# Substitutions in a minibinder against a bacterial PIN domain

## The starting design

The starting design was a helical minibinder of 77 residues, set against a largely helical patch of a bacterial PIN domain-containing protein. All structures and binding effects described here were predicted by a model, not measured experimentally.

Target sequence: MKGLLVDSNVILDIFLDDPNWADWSESALANYSDHTTLYINTIIYTEVSVGFKKIEELESALHKGGFQMLEIPKEALFLAGKAYFKYKRGKGIKKSPLPDFYIGAQAAVLDLDLITRDEGRYRTYFPTVRMICPE

Starting binder sequence: LLELFIKDMSKSDDPGDKALLKKFKKYASQVKKIYAEHGGEITFPELLKKVLENNPDDDEDDVEDFSHMIFMMMLAN

A model of the two together, with the target as the first chain:
């Protein structure tokens, strides 16, 4: 299955009209949406939802953006758990990376490309994922 | 899925993995009990509140992260 998993920071850039990144995020999505299905998962949905007061507004915005929901498969949950244990064994950063592990694992298991502004943790734990990120 | 993950992590000889797995198993037992007591109809925020109450001295971020992973794995089938 081929497609593009869209990290919440890219979506929020557009929805909240980020003064620094909205142009990049919008252009990057536009370049790929012509040829590739845009996916989100429940983790990304939840993170994006903080910018909306009503679920109807959120649902409308996601629909107009062409985002399709994908369930996180069992293999991705398993892989995210393994990544989390690696993080906890090391000297992990204080802020929990668990959302990123779900997102990165889903992209890896389903062979999806991942678009994000924050590629560092994905490169460390999911090096096989092809990423679209700023230079 | 939960039992499979526990079995797989139990194969590790890494002392860090063994310590993490012990904690993971503790929370897994509690999450499963709470979920069953509510007939499988408890939301994650409600469940987390109960796990936190059962472990008042534990790191709240750890309790949340482990509980969430367990909840997701448990509901995956």

The binder's first helix laid F5 across target F78, G81, K82 and F85. Its second brought L20 and F24 against target F85, and its fourth gathered D65, F66 and M69 around target Y84. Binder aspartates formed salt bridges to target K82, K88 and R89. Each trial altered the baseline, meaning the best binder so far.

## D62A+M72I+A76P

The predicted call on D62A+M72I+A76P was much worse, with no reliable placement on the target. Alanine could not keep D62's salt bridge to target K88. M72 and A76 had touched target L77 and K74, so the loss could not be traced to one position.

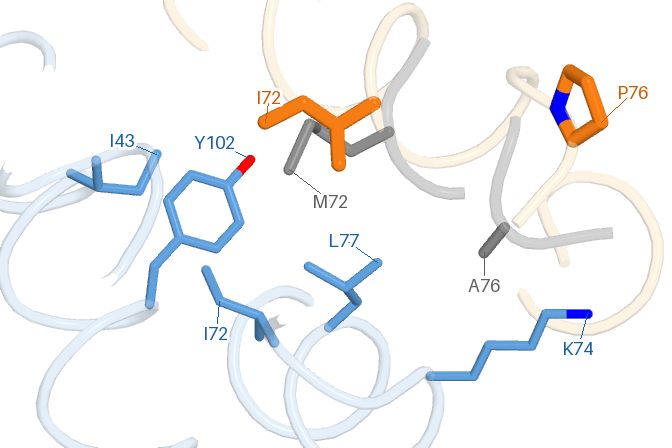
M72I and A76P near target I43, K74, L77 and Y102, with old side chains gray, new ones orange and target residues blue. The close-ups each come from a single predicted structure, whose polar contacts are dashed; only those that persist from model to model count as bonds in the text.

## L1M+D8P+D65R

Compared with the baseline, L1M+D8P+D65R produced far looser predicted binding and no trustworthy pose. Proline removed the charge that paired with target K82 and may have distorted the first helix. Arginine put a long cation where D65 had hydrogen-bonded to target Y84 and S96.

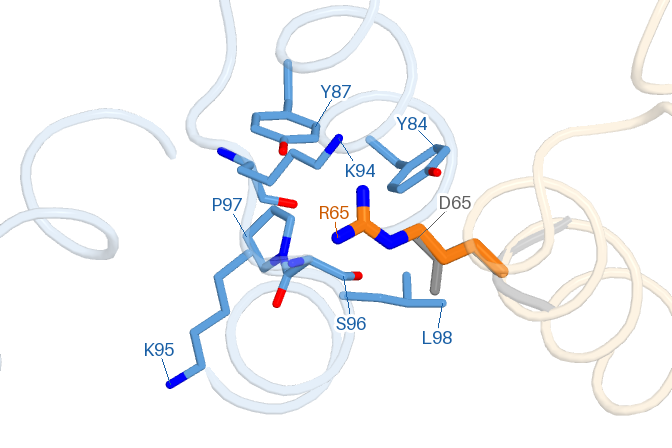
D65R, laid onto the earlier pose, near target Y84, S96 and L98.

## D8W+G16D

D8W+G16D seemed unfavorable to modelled binding. W8 still touched target F78 and K82 but could not form the salt bridge, while D16 met target R89 without forming one. Added contact apparently did not compensate for the missing charge pair.

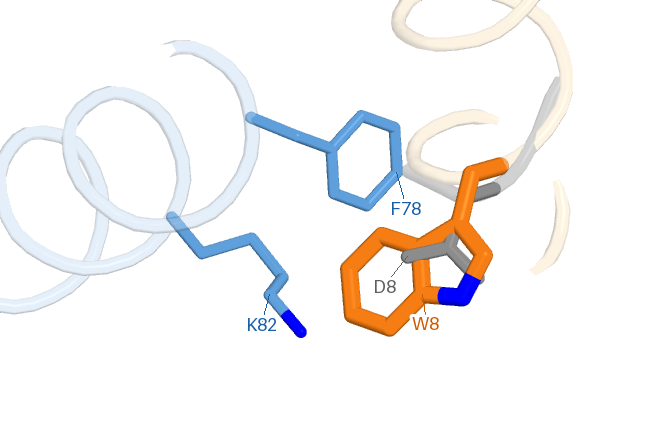
D8W beside target F78 and K82.

## F5L+D65I

For F5L+D65I, the prediction was much worse, and the complex was not dependably placed. Leucine offered less surface than the F5 ring lying between target F78 and F85, and isoleucine could not make D65's hydrogen bonds. Either might have been responsible.

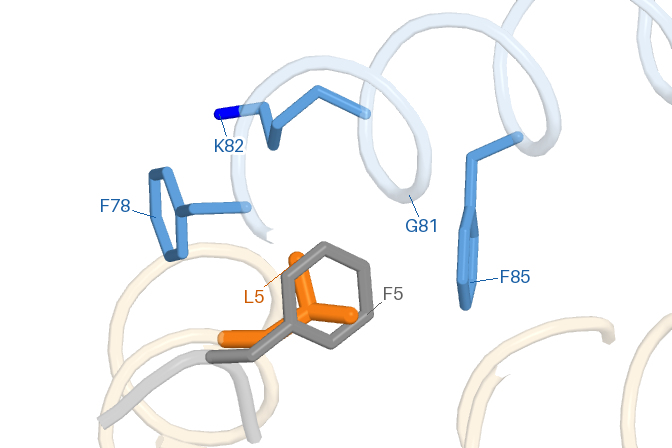
F5L near target F78, G81, K82 and F85.

## D8E+L20F+M69F

D8E+L20F+M69F was predicted to bind far more loosely than the baseline, leaving the pose uncertain. Glutamate preserved the charge facing target K82. The new rings may have crowded the sites where L20 had met target F85 and K88, and M69 had met target Y84 and L98.

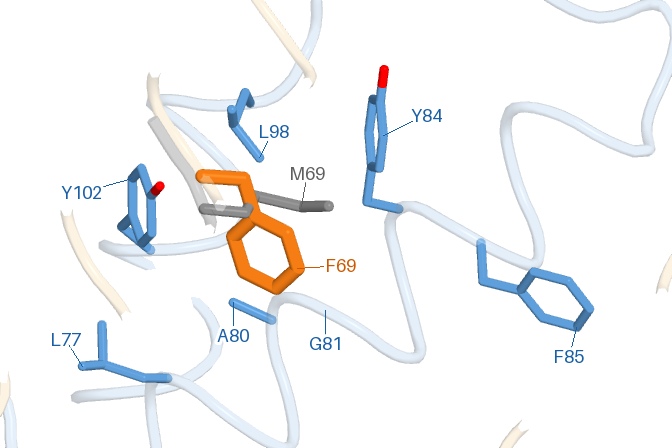
M69F near target G81, Y84, F85 and L98.

## L1I+F5V+F24I

L1I+F5V+F24I appeared strongly unfavorable to predicted binding, and no credible pose emerged. Two rings that had touched target F85 became smaller, branched side chains, plausibly leaving it poorly covered. L1, beside target K74, L77 and F78, changed shape as well.

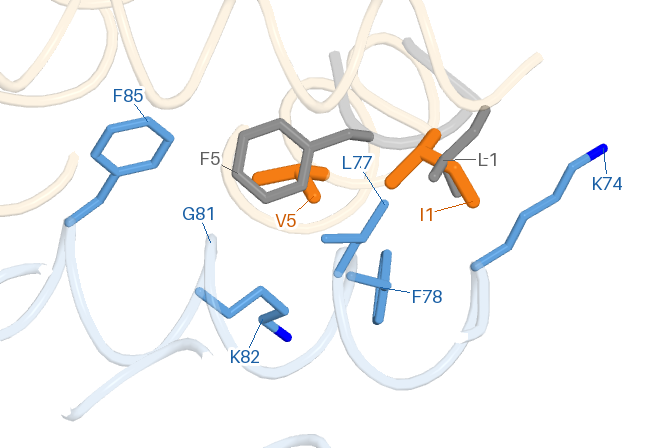
F5V and L1I near target K74, L77, F78 and F85.

## M9D+L20T+H68Q

The computed verdict on M9D+L20T+H68Q was much worse, without a settled pose. Charged and polar groups replaced two hydrophobic neighbors of target F85, probably a poor match for its ring. The histidine that had hydrogen-bonded to target Y102 was also replaced.

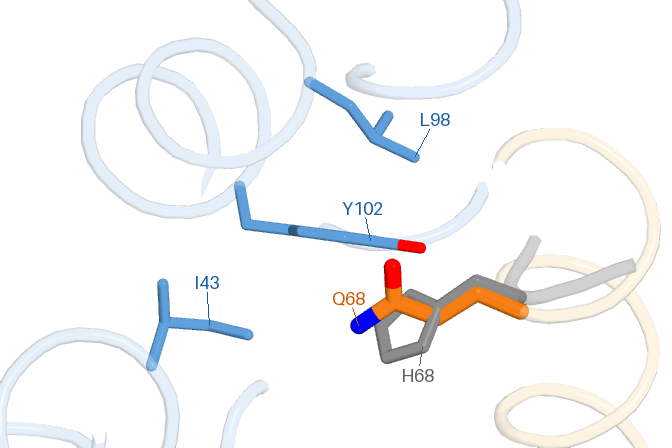
H68Q, laid onto the earlier pose, near target I43, L98 and Y102.

## L1M+G16W

Relative to the baseline, L1M+G16W gave looser modelled binding. M1 kept target K74 and F78 but lost L77, which binder M73 now touched. W16 reached target K88 and R89, and M69 reached target G81. These largely added contacts did not explain the decline.

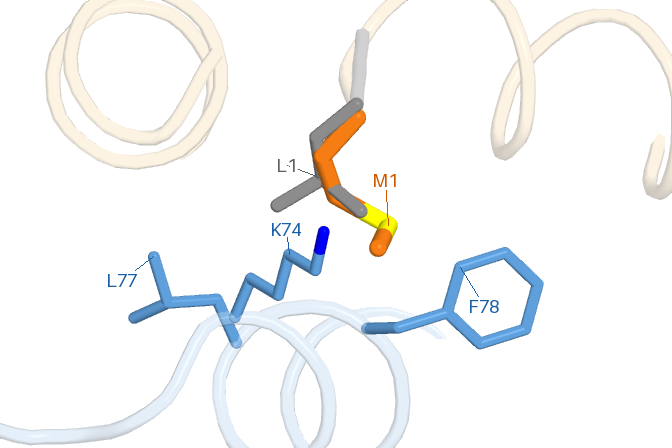
L1M beside target K74, L77 and F78.

## F5S+L20G+D65W

F5S+L20G+D65W seemed highly unfavorable to predicted binding, and its position on the target was unresolved. Serine and glycine stripped hydrophobic surface from around target F85, while tryptophan introduced a bulky ring where a small carboxylate had bonded to target Y84 and S96.

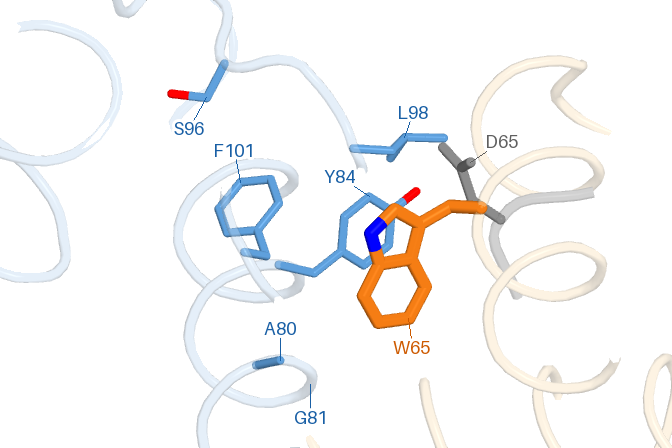
D65W near target Y84, S96, L98 and F101.

## M9Q+G39N+M72I

The predicted call on M9Q+G39N+M72I was no real difference, so the baseline stayed. Q9 retained target F85 but lost K82, and N39 made no lasting contact. I72 kept target L77 and added Y102, while H68 lost its hydrogen bond to that tyrosine. Gains and losses may have cancelled.

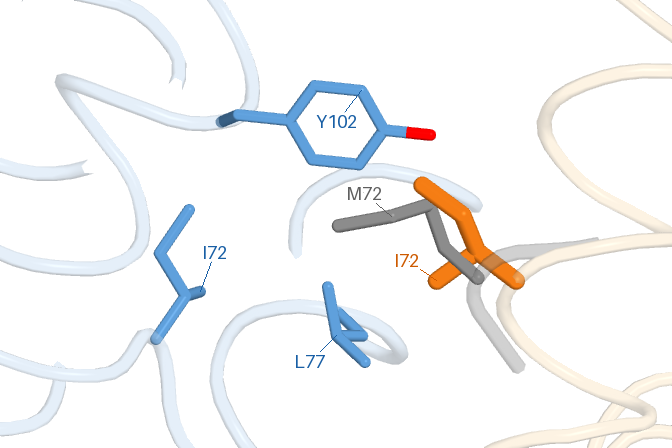
M72I beside target I72, L77 and Y102.

## D8E+L21V+H68Q

D8E+L21V+H68Q produced tighter predicted binding and became the baseline. E8 kept the salt bridge to target K82 and the contact with F78, while position 21 still only grazed target F85. Q68 lost the hydrogen bond to target Y102 but rested against both it and L98. Elsewhere, M69 gained target G81 and F85, L20 gained R89, and M9 lost K82.

Closer seating of the fourth helix may have helped, although no substitution was isolated. Because D8E and H68Q had each appeared in much poorer variants, their partners there became the likelier causes.

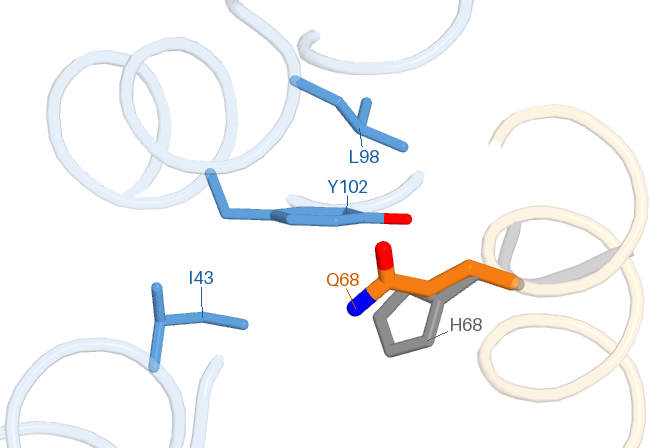
H68Q near target I43, L98 and Y102.

## L4Q+F5N+M69L

On the new baseline, L4Q+F5N+M69L appeared very unfavorable to modelled binding, with no dependable pose. L4 had only brushed target F78, but F5 and M69 had both lain against target G81 and F85. A polar amide and a shorter, branched chain probably filled that space poorly.

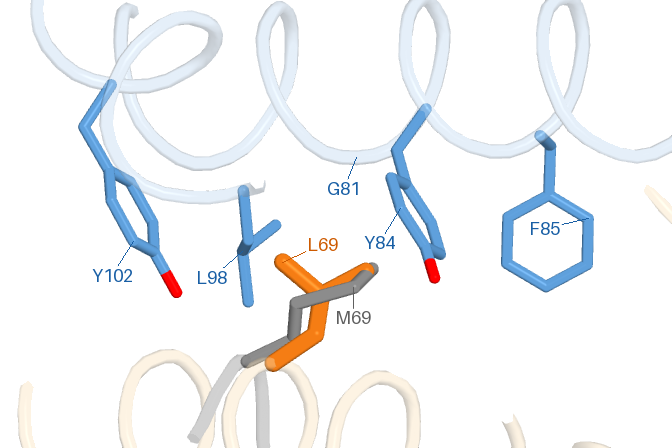
M69L near target G81, Y84, F85 and L98.

## F5I+D17S+D62P

The prediction for F5I+D17S+D62P was much worse, and its placement was unreliable. The variant gave up the F5 ring together with the acids that paired with target R89 and K88. Proline may also have disturbed the fourth helix.

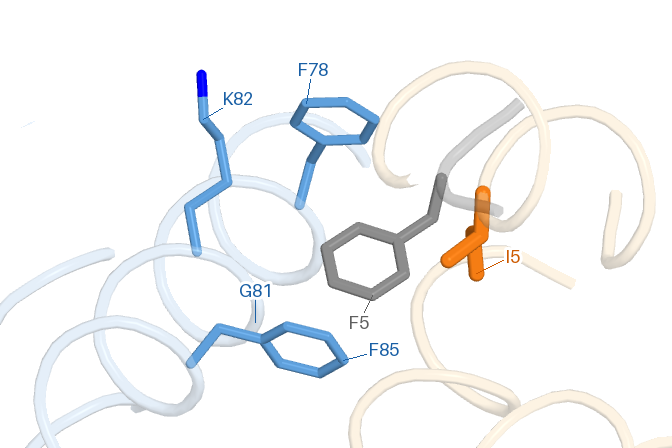
F5I, laid onto the earlier pose, near target F78, G81, K82 and F85.

## L1H+L20W+D65M

Against the baseline, L1H+L20W+D65M gave far looser computed binding and no convincing pose. Histidine brought polarity to target L77 and F78, tryptophan added bulk beside target F85, and methionine removed the group that had hydrogen-bonded to target Y84 and S96. Any could have contributed.

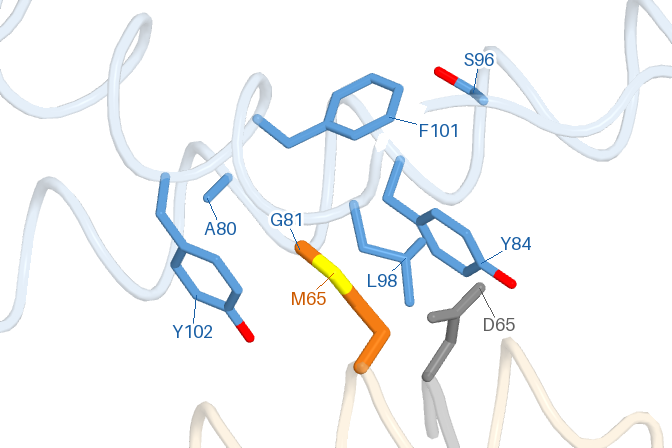
D65M near target Y84, S96 and L98.

## F66L+N77D

F66L+N77D seemed inconsequential for predicted binding and was not carried forward. L66 kept target Y84 but lost F85, and D77 remained marginal to target K74. Binder V21 gained target F85 as F24 lost it, and D14's salt bridge to target R89 disappeared. Neither that bridge nor the ring at 66 appeared essential.

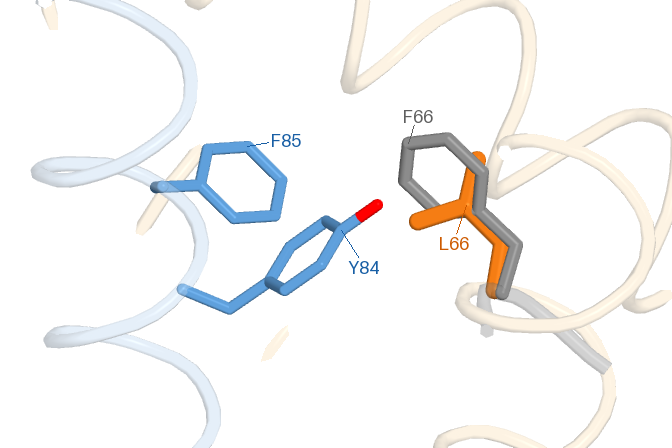
F66L beside target Y84 and F85.

## V21L+D65N

The predicted call on V21L+D65N was better, and it became the baseline. Position 21 regained its original leucine, still at the fringe of target F85. N65 kept the hydrogen bond to target Y84 and the contacts with Y84 and L98, but lost the bond to S96. Q68 no longer touched target Y102.

The contacts alone did not explain the gain. Unlike the other replacements at 65, asparagine preserved aspartate's size and polarity, and a neutral amide may be cheaper to bury, although V21L could have contributed.

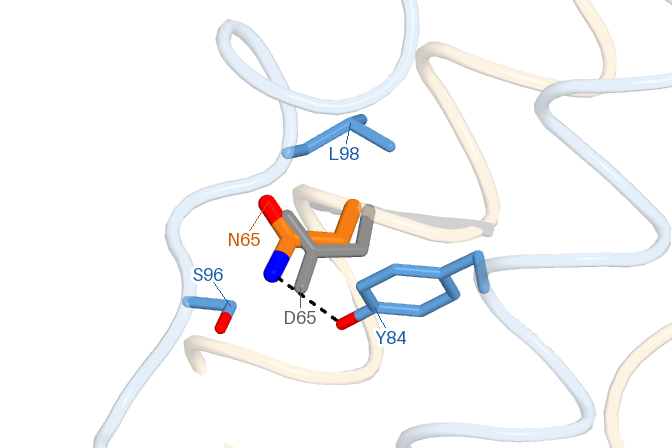
D65N beside target Y84, S96 and L98.

## M9Y+L21F+M69L

M9Y+L21F+M69L was predicted to bind far more loosely than this baseline. Y9 touched target K82 and F85, F21 remained peripheral, and Q68 gained a hydrogen bond to target Y102. However, L69 retained only target G81, losing Y84, F85 and L98, and E8's salt bridge to target K82 broke. Methionine's lost reach was a plausible cause, though not an isolated one.

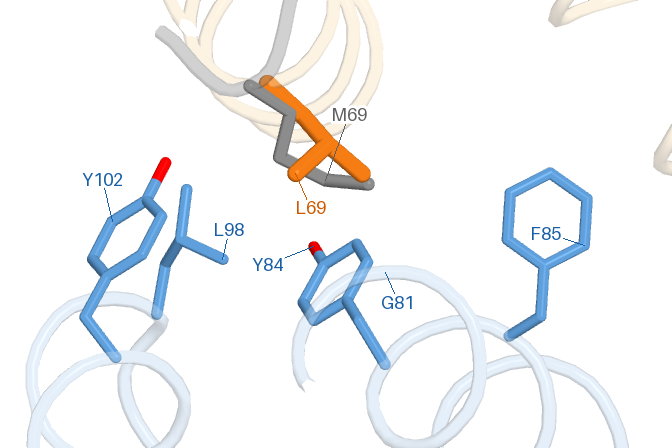
M69L near target G81, Y84, F85, L98 and Y102.

## F5T+D62T+M73K

F5T+D62T+M73K seemed strongly unfavorable to modelled binding and could not be placed with confidence. Threonines replaced both the ring against target F78 and F85 and the acid paired with target K88. Lysine added a charge where M73 had skimmed target L77 and G81.

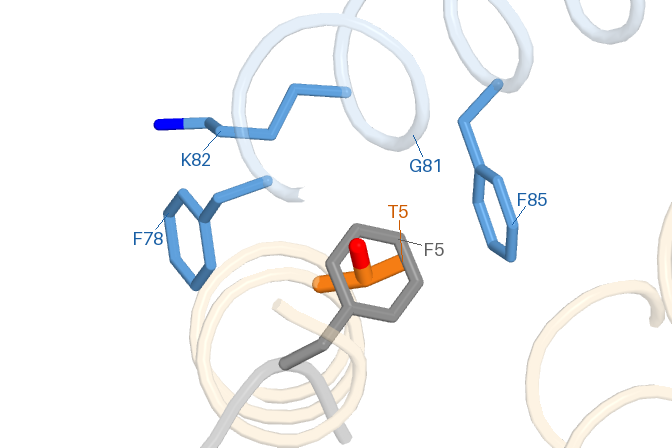
F5T, laid onto the earlier pose, near target F78, G81, K82 and F85.

## The final design

The best design carried D8E+D65N+H68Q, position 21 having returned to leucine. It was predicted to bind far better than the starting design, through a confidently modelled interface.

Final binder sequence: LLELFIKEMSKSDDPGDKALLKKFKKYASQVKKIYAEHGGEITFPELLKKVLENNPDDDEDDVENFSQMIFMMMLAN

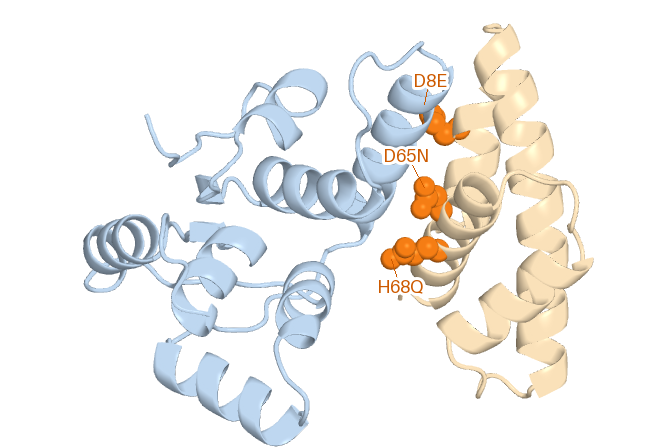
The final complex, with the target pale blue, the binder pale orange and side chains differing from the start as orange spheres.

## What the target wants from a binder

The predictions favored hydrophobic cover over target F78, G81, Y84 and F85, supplied chiefly by binder F5, L20 and M69, with L1 at the edge. Every variant replacing one of these fared worse, although always alongside other substitutions. An aromatic ring at 5, a medium aliphatic chain at 20 and a long, flexible one at 69 appeared best suited.

At binder position 65, the models favored a small polar side chain that hydrogen-bonded to target Y84, with asparagine in the best design. They also favored keeping acids at 8, 17 and 62, facing target K82, R89 and K88. Glutamine suited 68, beside target L98, while 9, 66 and 72 tolerated some change.

The predictions argued against shrinking F5, placing large or hydrophobic residues at 65, introducing proline into the helices, and adding tryptophans at the rim merely to gain contact.